# An antibody on the helix and loop of an acyl carrier protein

The surface this antibody Fv covers is a helix near the target's N-terminus and the loop that follows it. The target is an acyl carrier protein from Burkholderiales. Every structure and binding effect here is a computed prediction, however plausible, and none has been measured.

Target sequence: MEYQTRVIQLVTEALQTAKTVTPSKLLVEELGFDSIGLLELMASVEDEFDMIVTLDEARAIRSVQQLIDAVRRHLATLVAPQAAGGAHVFAG

Starting Fv: VH: EVQLQQSGPDLVKPGASVKISCKTSGYTFTNSSMHWVKQSHGKSLEWIGGIEFKYGDISYNQKFKDKATMTVDKSSSTGYMELRSLTSEDSAVYYCTRYGFRRAAGTIEAYWGQGTLVTVSS VL: DIQMTQTTSSLSASLGDRVTITCSASQGIIGLLNWYQQKPDGTVKLLIYYANRLQSGVPSRFSGSGSGTDYSLTISNLEPEDIATYYCQQFYSEPWTFGGGTKLEIK

Structure prediction before any mutation:
Amino acid sequence: MEYQTRVIQLVTEALQTAKTVTPSKLLVEELGFDSIGLLELMASVEDEFDMIVTLDEARAIRSVQQLIDAVRRHLATLVAPQAAGGAHVFAG
Amino acid sequence: EVQLQQSGPDLVKPGASVKISCKTSGYTFTNSSMHWVKQSHGKSLEWIGGIEFKYGDISYNQKFKDKATMTVDKSSSTGYMELRSLTSEDSAVYYCTRYGFRRAAGTIEAYWGQGTLVTVSS
Amino acid sequence: DIQMTQTTSSLSASLGDRVTITCSASQGIIGLLNWYQQKPDGTVKLLIYYANRLQSGVPSRFSGSGSGTDYSLTISNLEPEDIATYYCQQFYSEPWTFGGGTKLEIK
């Protein structure tokens, strides 16, 4: 919930118009993002969530919901696979 | 400091049309749209639709798409809503609200007009 | 359409009380919810956007919370100027829809 709202805020911050941002809306066709706007939006999402959006993922993200889903998938990897490495203790 | 001033109350006959104006004074934000809201009998609020100022893109509540027509005049910072084919069910207070994102503060802000009473009587 | 429900239509409280007004949605709305205050003279103001963020100029005694389908507005330390009707409104999908309102009175 908190991350979903934050994604909506990031999309709203990046918009050039006062259109209402809803999860079902298409970034280009309905919200009006151009290529530069999309790159800036993806960079904002990467910075906010400490994630990397691959080129293949970026190509697949056409709606606000799909962007939310990409963030959800990233956050899910932090719960499961990042725990497998164990902790390291650093001696000062 | 931001104010929305709506046109005065209207008493109209069934079948007529009415056009309500809503003028913004003070500072406006980078991206904004004007939305219209119907309040029946001082209680229920219904969203009629919204129109953004930059390109004039419109979203209507499907319930009102054959009743209401929204327009904006960017140079005067004024929005308009025309209601047509009026019936007693259209008697209500109609509000405009200027809804937008304030980029410098990263906030959503909304300012509302004072309301316009429309009374449809035979 | 998403139905917004405020089950309490009228609420009486004393000055200084902590008051909570609830709002539920017919489906999840991911915090895309506003709270509005309508004074008795008809004046409407945005209080809270994104479920929990205060509009500029709104007193800090107002707060919002909630997730999924269930949201609330809390007024800590009720003051006389808080006599009003409070509406929630979702902007998750079009059409935007409002709750039925909760009228707050001070006894």

The helix runs through Gln4 to Glu13, and the loop presents Leu15 to Lys25. Antibody residues carry H: for the heavy chain or L: for the light chain, numbered sequentially along each, while target residues have no prefix. Each trial is compared with the reference, the best design so far.

## The loop and the start of the helix

In silico, H:Asp57Glu with L:Ile30Ser should sharply lower affinity for the target. In the reference, H:Asp57 of CDR-H2 forms a salt bridge with Lys19, while L:Ile30 of CDR-L1 rests against Gln4 and hydrogen bonds to Thr5 through the backbone. Glutamate keeps the charge but lengthens the reach, and serine gives up hydrophobic bulk. The variant has no reliable modelled pose, and either mutation could be responsible.

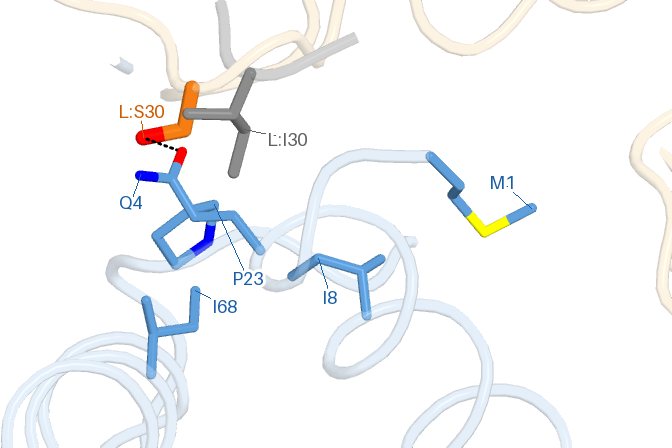
L:Ile30Ser near Gln4 and Ile8, with the old side chain in gray, the new one in orange and target residues in blue. Each close-up shows one of several predicted models, with close polar atoms joined by dashes; only those that persist from model to model count as bonds in the text.

H:Lys54Trp is expected to leave the complex about as strong as before. The CDR-H2 lysine touches Thr17 and hydrogen bonds to the backbone of Gln16, whereas tryptophan makes no lasting contact. Neighbours may compensate: H:Asn31 gains a hydrogen bond to the Gln16 backbone, and H:Glu52 gains one to that of Ala18. The reference stays.

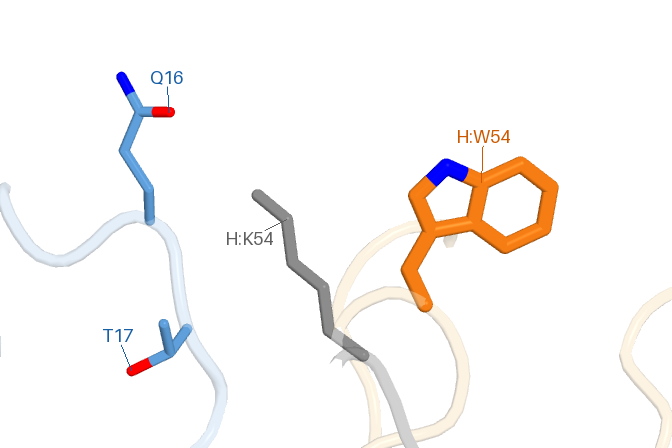
H:Lys54Trp beside Gln16 and Thr17.

Given L:Tyr50Phe and L:Tyr92Thr, the variant is expected to fall far short of the reference in binding. L:Tyr50 of CDR-L2 lies across Thr5, Ile8 and Gln9, and L:Tyr92 of CDR-L3 leans on Pro23. One mutation removes a hydroxyl, the other an aromatic ring of the kind that suits proline. With no dependable pose, their effects cannot be separated.

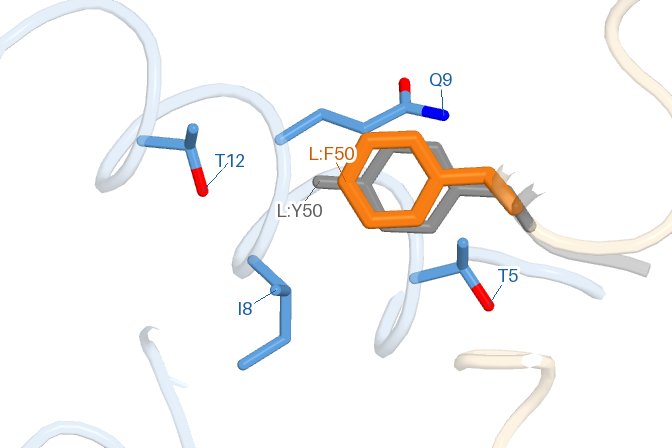
L:Tyr50Phe with Thr5, Ile8, Gln9 and Thr12.

Under H:Asn31Arg and H:Lys54Leu, predicted binding is worse. H:Asn31 of CDR-H1 sits against Thr17 and Ala18 and hydrogen bonds to the Leu15 backbone. Arginine is much longer, and leucine's side chain cannot donate a hydrogen bond to Gln16, but the variant's placement is too uncertain to show what either does.

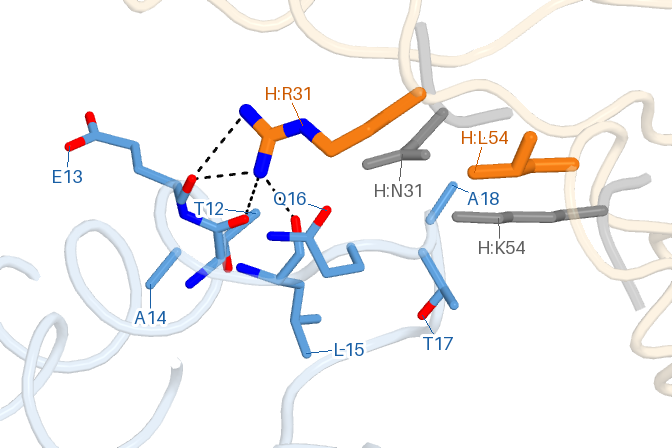
H:Asn31Arg and H:Lys54Leu along the stretch from Thr12 to Ala18.

## Glu13 and the neighbouring loop

The H:Phe101Tyr and H:Gly106Lys variant looks, in the model, like a better binder than the reference. In CDR-H3, phenylalanine packs against Thr12 and Glu13. Tyrosine keeps that packing, extends it to Gln9, and hydrogen bonds to both Gln9 and Glu13. Lysine turns glycine's glancing contact with Glu13 into a salt bridge.

These polar gains appear to outweigh the lysine's proximity to the like-charged Arg6 and the loss of packing between H:Asn31 and Ala18. Neither mutation can claim the credit alone, and both enter the new reference.

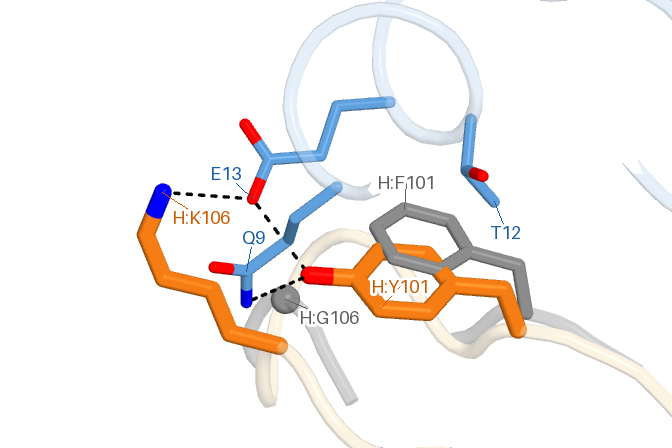
H:Phe101Tyr and H:Gly106Lys with Gln9, Thr12 and Glu13.

Versus the reference, the H:Glu52Asp variant is predicted to be the weaker binder. Both acids only graze Thr17 and Ala18, so local contacts explain little. Farther away, H:Lys106 loses its salt bridge to Glu13 and L:Arg53 loses contact with Met1, which suggests that shortening this CDR-H2 side chain shifts the wider fit.

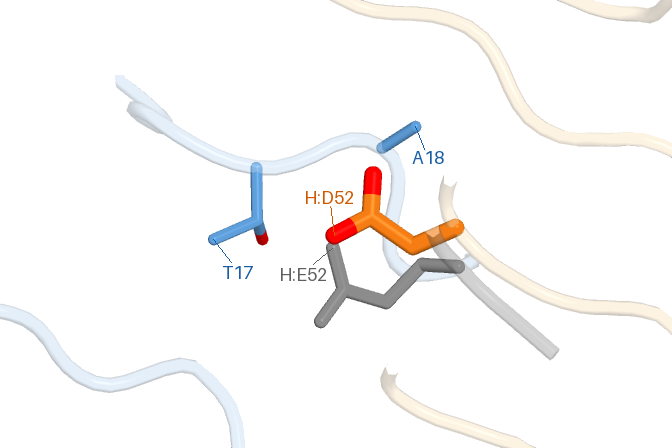
H:Glu52Asp next to Thr17 and Ala18.

In silico, H:Tyr101Lys with L:Tyr50His should greatly reduce affinity. H:Tyr101 supplies packing and hydrogen bonds around Gln9 and Glu13, and L:Tyr50 now covers Thr5 and Gln9. Lysine could in principle pair with Glu13, but it lacks a flat ring, and histidine offers a smaller one. No trustworthy pose emerges, perhaps because the helix loses aromatic cover.

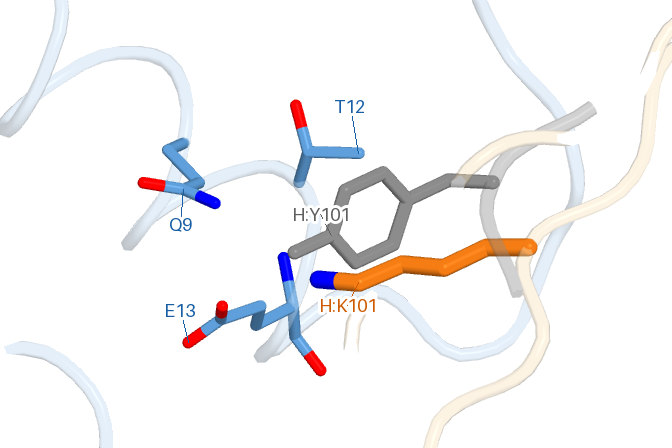
H:Tyr101Lys overlaid on the reference pose, with Gln9, Thr12 and Glu13.

## From Thr17 to Lys25

H:Asn31Arg on its own is expected to weaken the complex considerably. The asparagine lies against Thr17 in this reference, while the arginine variant cannot be placed with confidence. A long, charged side chain may be a poor fit so close to the loop.

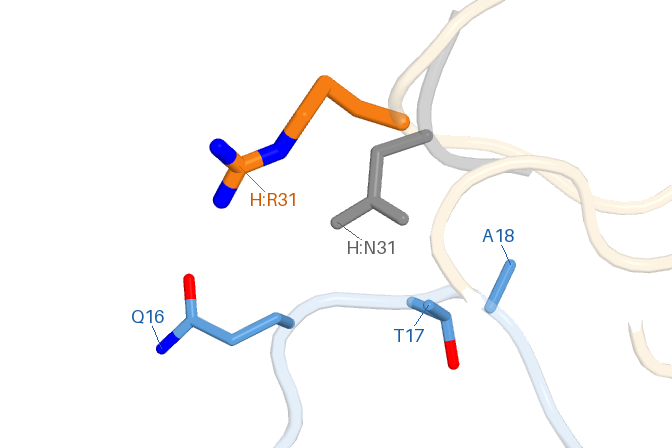
H:Asn31Arg overlaid on the reference pose, with Gln16, Thr17 and Ala18.

Given L:Leu32Phe and L:Glu94Asn, predicted binding falls well below that of the reference. L:Leu32 of CDR-L1 makes a hydrophobic contact with Ile8, and L:Glu94 of CDR-L3 forms a salt bridge with Lys25. Phenylalanine might crowd the first site, and neutral asparagine cannot supply the charge for the second. Without a settled pose, both explanations remain open.

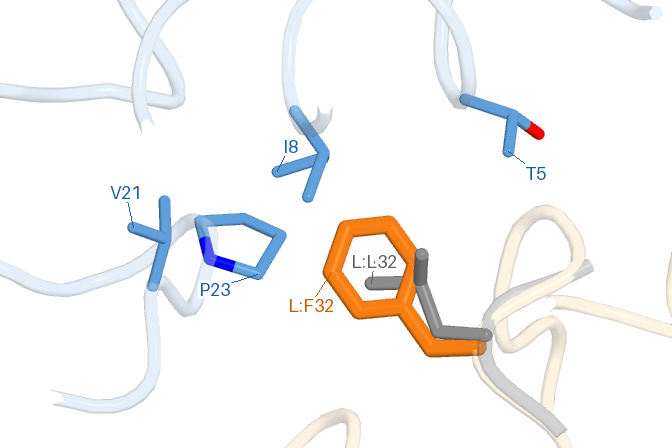
L:Leu32Phe overlaid on the reference pose, among Thr5, Ile8, Val21 and Pro23.

Under H:Asp57Trp and L:Tyr92Trp, modelled binding is much worse. The first mutation removes the negative partner of Lys19, and the second enlarges the ring that meets Pro23. Lost charge pairing or excess bulk could account for the result, but again there is no credible pose to inspect.

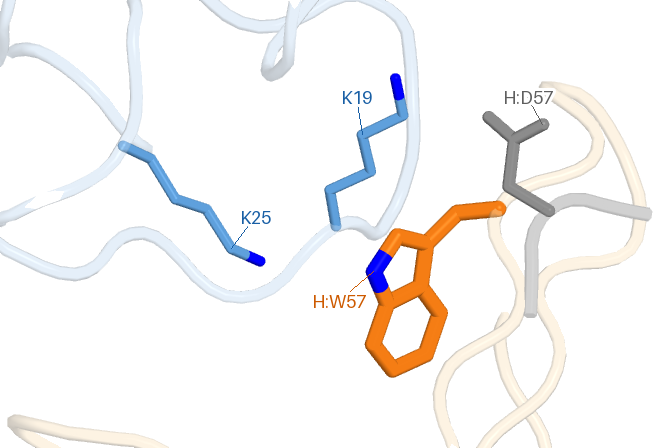
H:Asp57Trp overlaid on the reference pose, with Lys19 and Lys25.

The H:Ser33Asn and L:Tyr92Ile variant looks like a far poorer binder than the reference in the prediction. Serine in CDR-H1 hardly reaches Ala18, whereas asparagine packs against it and hydrogen bonds to its backbone. Isoleucine keeps the contact with Pro23. However, H:Tyr101 loses its packing on Gln9 and its hydrogen bonds to Gln9 and Glu13, so a gain at the loop may come at the helix's expense.

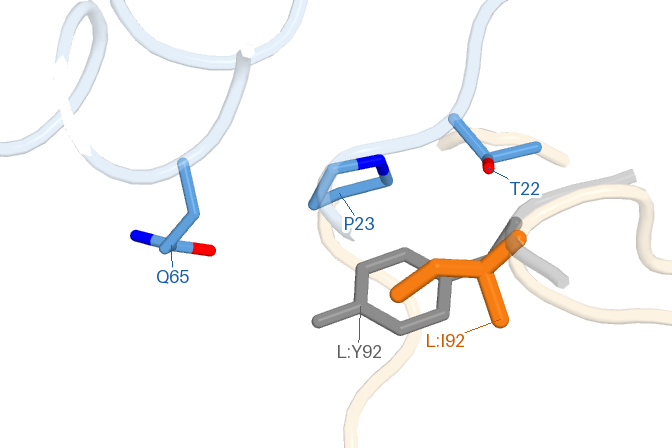
L:Tyr92Ile with Thr22, Pro23 and Gln65.

## Around Thr17 and Ala18

Versus the reference, the H:Tyr55Gln variant is predicted to be the stronger binder. Both side chains at this CDR-H2 position pack against Thr17, and with glutamine present, H:Lys54 does too. A slimmer, more flexible residue may let its neighbour settle against the loop. This variant becomes the reference.

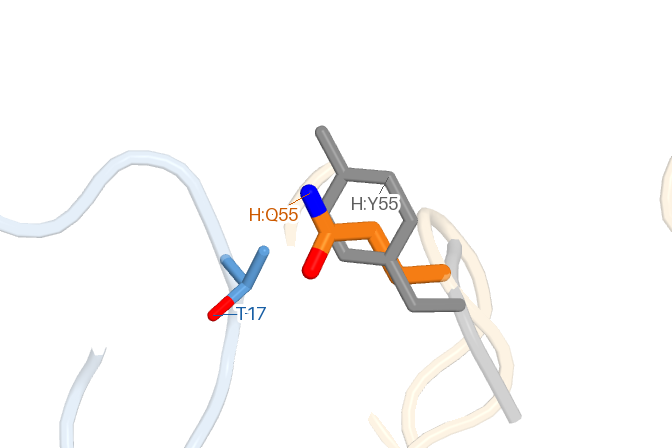
H:Tyr55Gln beside Thr17.

In silico, H:Gln55Lys with L:Gly31Asn should raise affinity. Lysine maintains glutamine's packing on Thr17, and the CDR-L1 asparagine only brushes Thr5, as glycine does. The contacts neither explain the gain nor show which mutation provides it. Both are carried forward.

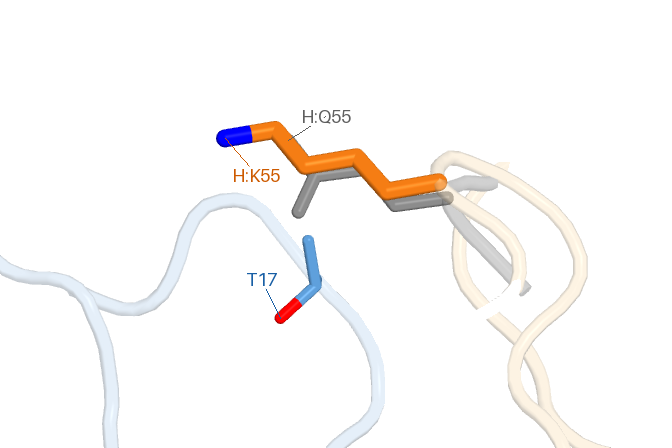
H:Gln55Lys beside Thr17.

H:Glu52Asp, tried on this updated reference, is expected to weaken the complex greatly. Glutamate now packs against Thr17 and Ala18, which the shorter aspartate scarcely reaches. L:Ile30 gains contact with Ile8, but H:Lys54 leaves Thr17 and the H:Lys106 salt bridge to Glu13 breaks again. Glutamate's extra methylene seems to support the fit beyond its own site.

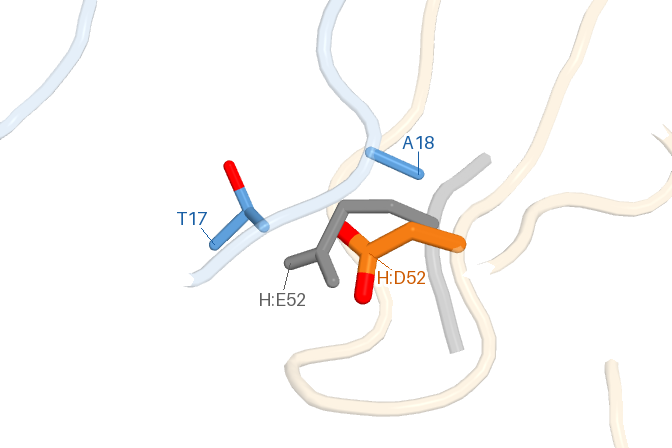
H:Glu52Asp with Thr17 and Ala18.

Given H:Asn31Arg on the same reference, the variant is expected to bind far less well. Asparagine packs against Thr17 and Ala18 and hydrogen bonds to the Ala18 backbone. Arginine instead hydrogen bonds to the backbones of Thr12 and Leu15 and lies along Leu15, Gln16 and Thr17. Those contacts look favorable and do not explain the drop, though giving up Ala18 may contribute.

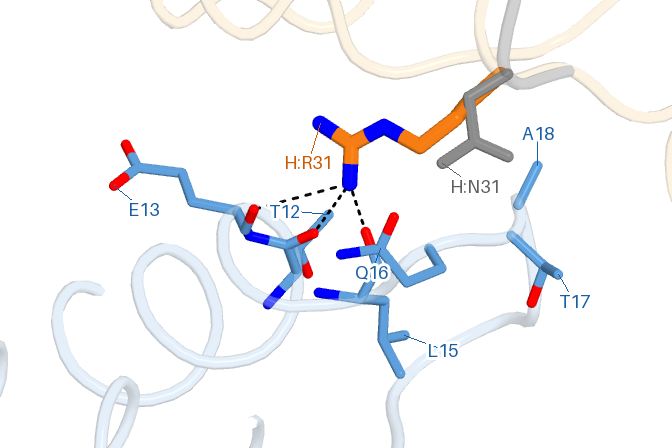
H:Asn31Arg with Thr12, Glu13 and the loop from Leu15 to Ala18.

## The whole interface

The best design carries H:Tyr55Lys (by way of glutamine), H:Phe101Tyr, H:Gly106Lys and L:Gly31Asn. It is predicted to bind far better than the starting Fv, and its interface is modelled with confidence.

Final Fv: VH: EVQLQQSGPDLVKPGASVKISCKTSGYTFTNSSMHWVKQSHGKSLEWIGGIEFKKGDISYNQKFKDKATMTVDKSSSTGYMELRSLTSEDSAVYYCTRYGYRRAAKTIEAYWGQGTLVTVSS VL: DIQMTQTTSSLSASLGDRVTITCSASQGIINLLNWYQQKPDGTVKLLIYYANRLQSGVPSRFSGSGSGTDYSLTISNLEPEDIATYYCQQFYSEPWTFGGGTKLEIK

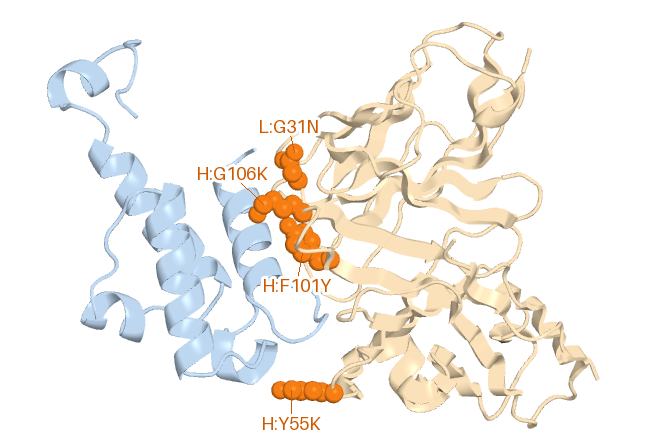
The final complex, with the target in pale blue, the antibody in pale orange and side chains that differ from the start as orange spheres.

Along the helix, the predictions favor the pairing of H:Tyr101, a ring that also hydrogen bonds to Gln9 and Glu13, with H:Lys106, a positive partner for Glu13. H:Arg103 holds that residue's backbone, while L:Ile30, L:Leu32 and L:Tyr50 provide hydrophobic and aromatic cover nearer the N-terminus.

Around Thr17 and Ala18, they favor compact, polar H:Asn31, the full reach of H:Glu52, and a flexible glutamine or lysine at H:55. H:Lys54 is more negotiable, since tryptophan fares about as well. Farther along, the best design keeps acids at H:57 and L:94 for Lys19 and Lys25, and aromatics at L:92 and L:96 for Pro23 and Thr20. Support for these is less direct, because the first three change only in paired mutations and L:Trp96 is untested.

The clearest things to avoid are arginine at H:31 and aspartate at H:52, each predicted to weaken binding on its own in different references. The predictions also favor preserving the hydrogen bonds and salt bridge at Glu13 over adding contacts elsewhere that cost them.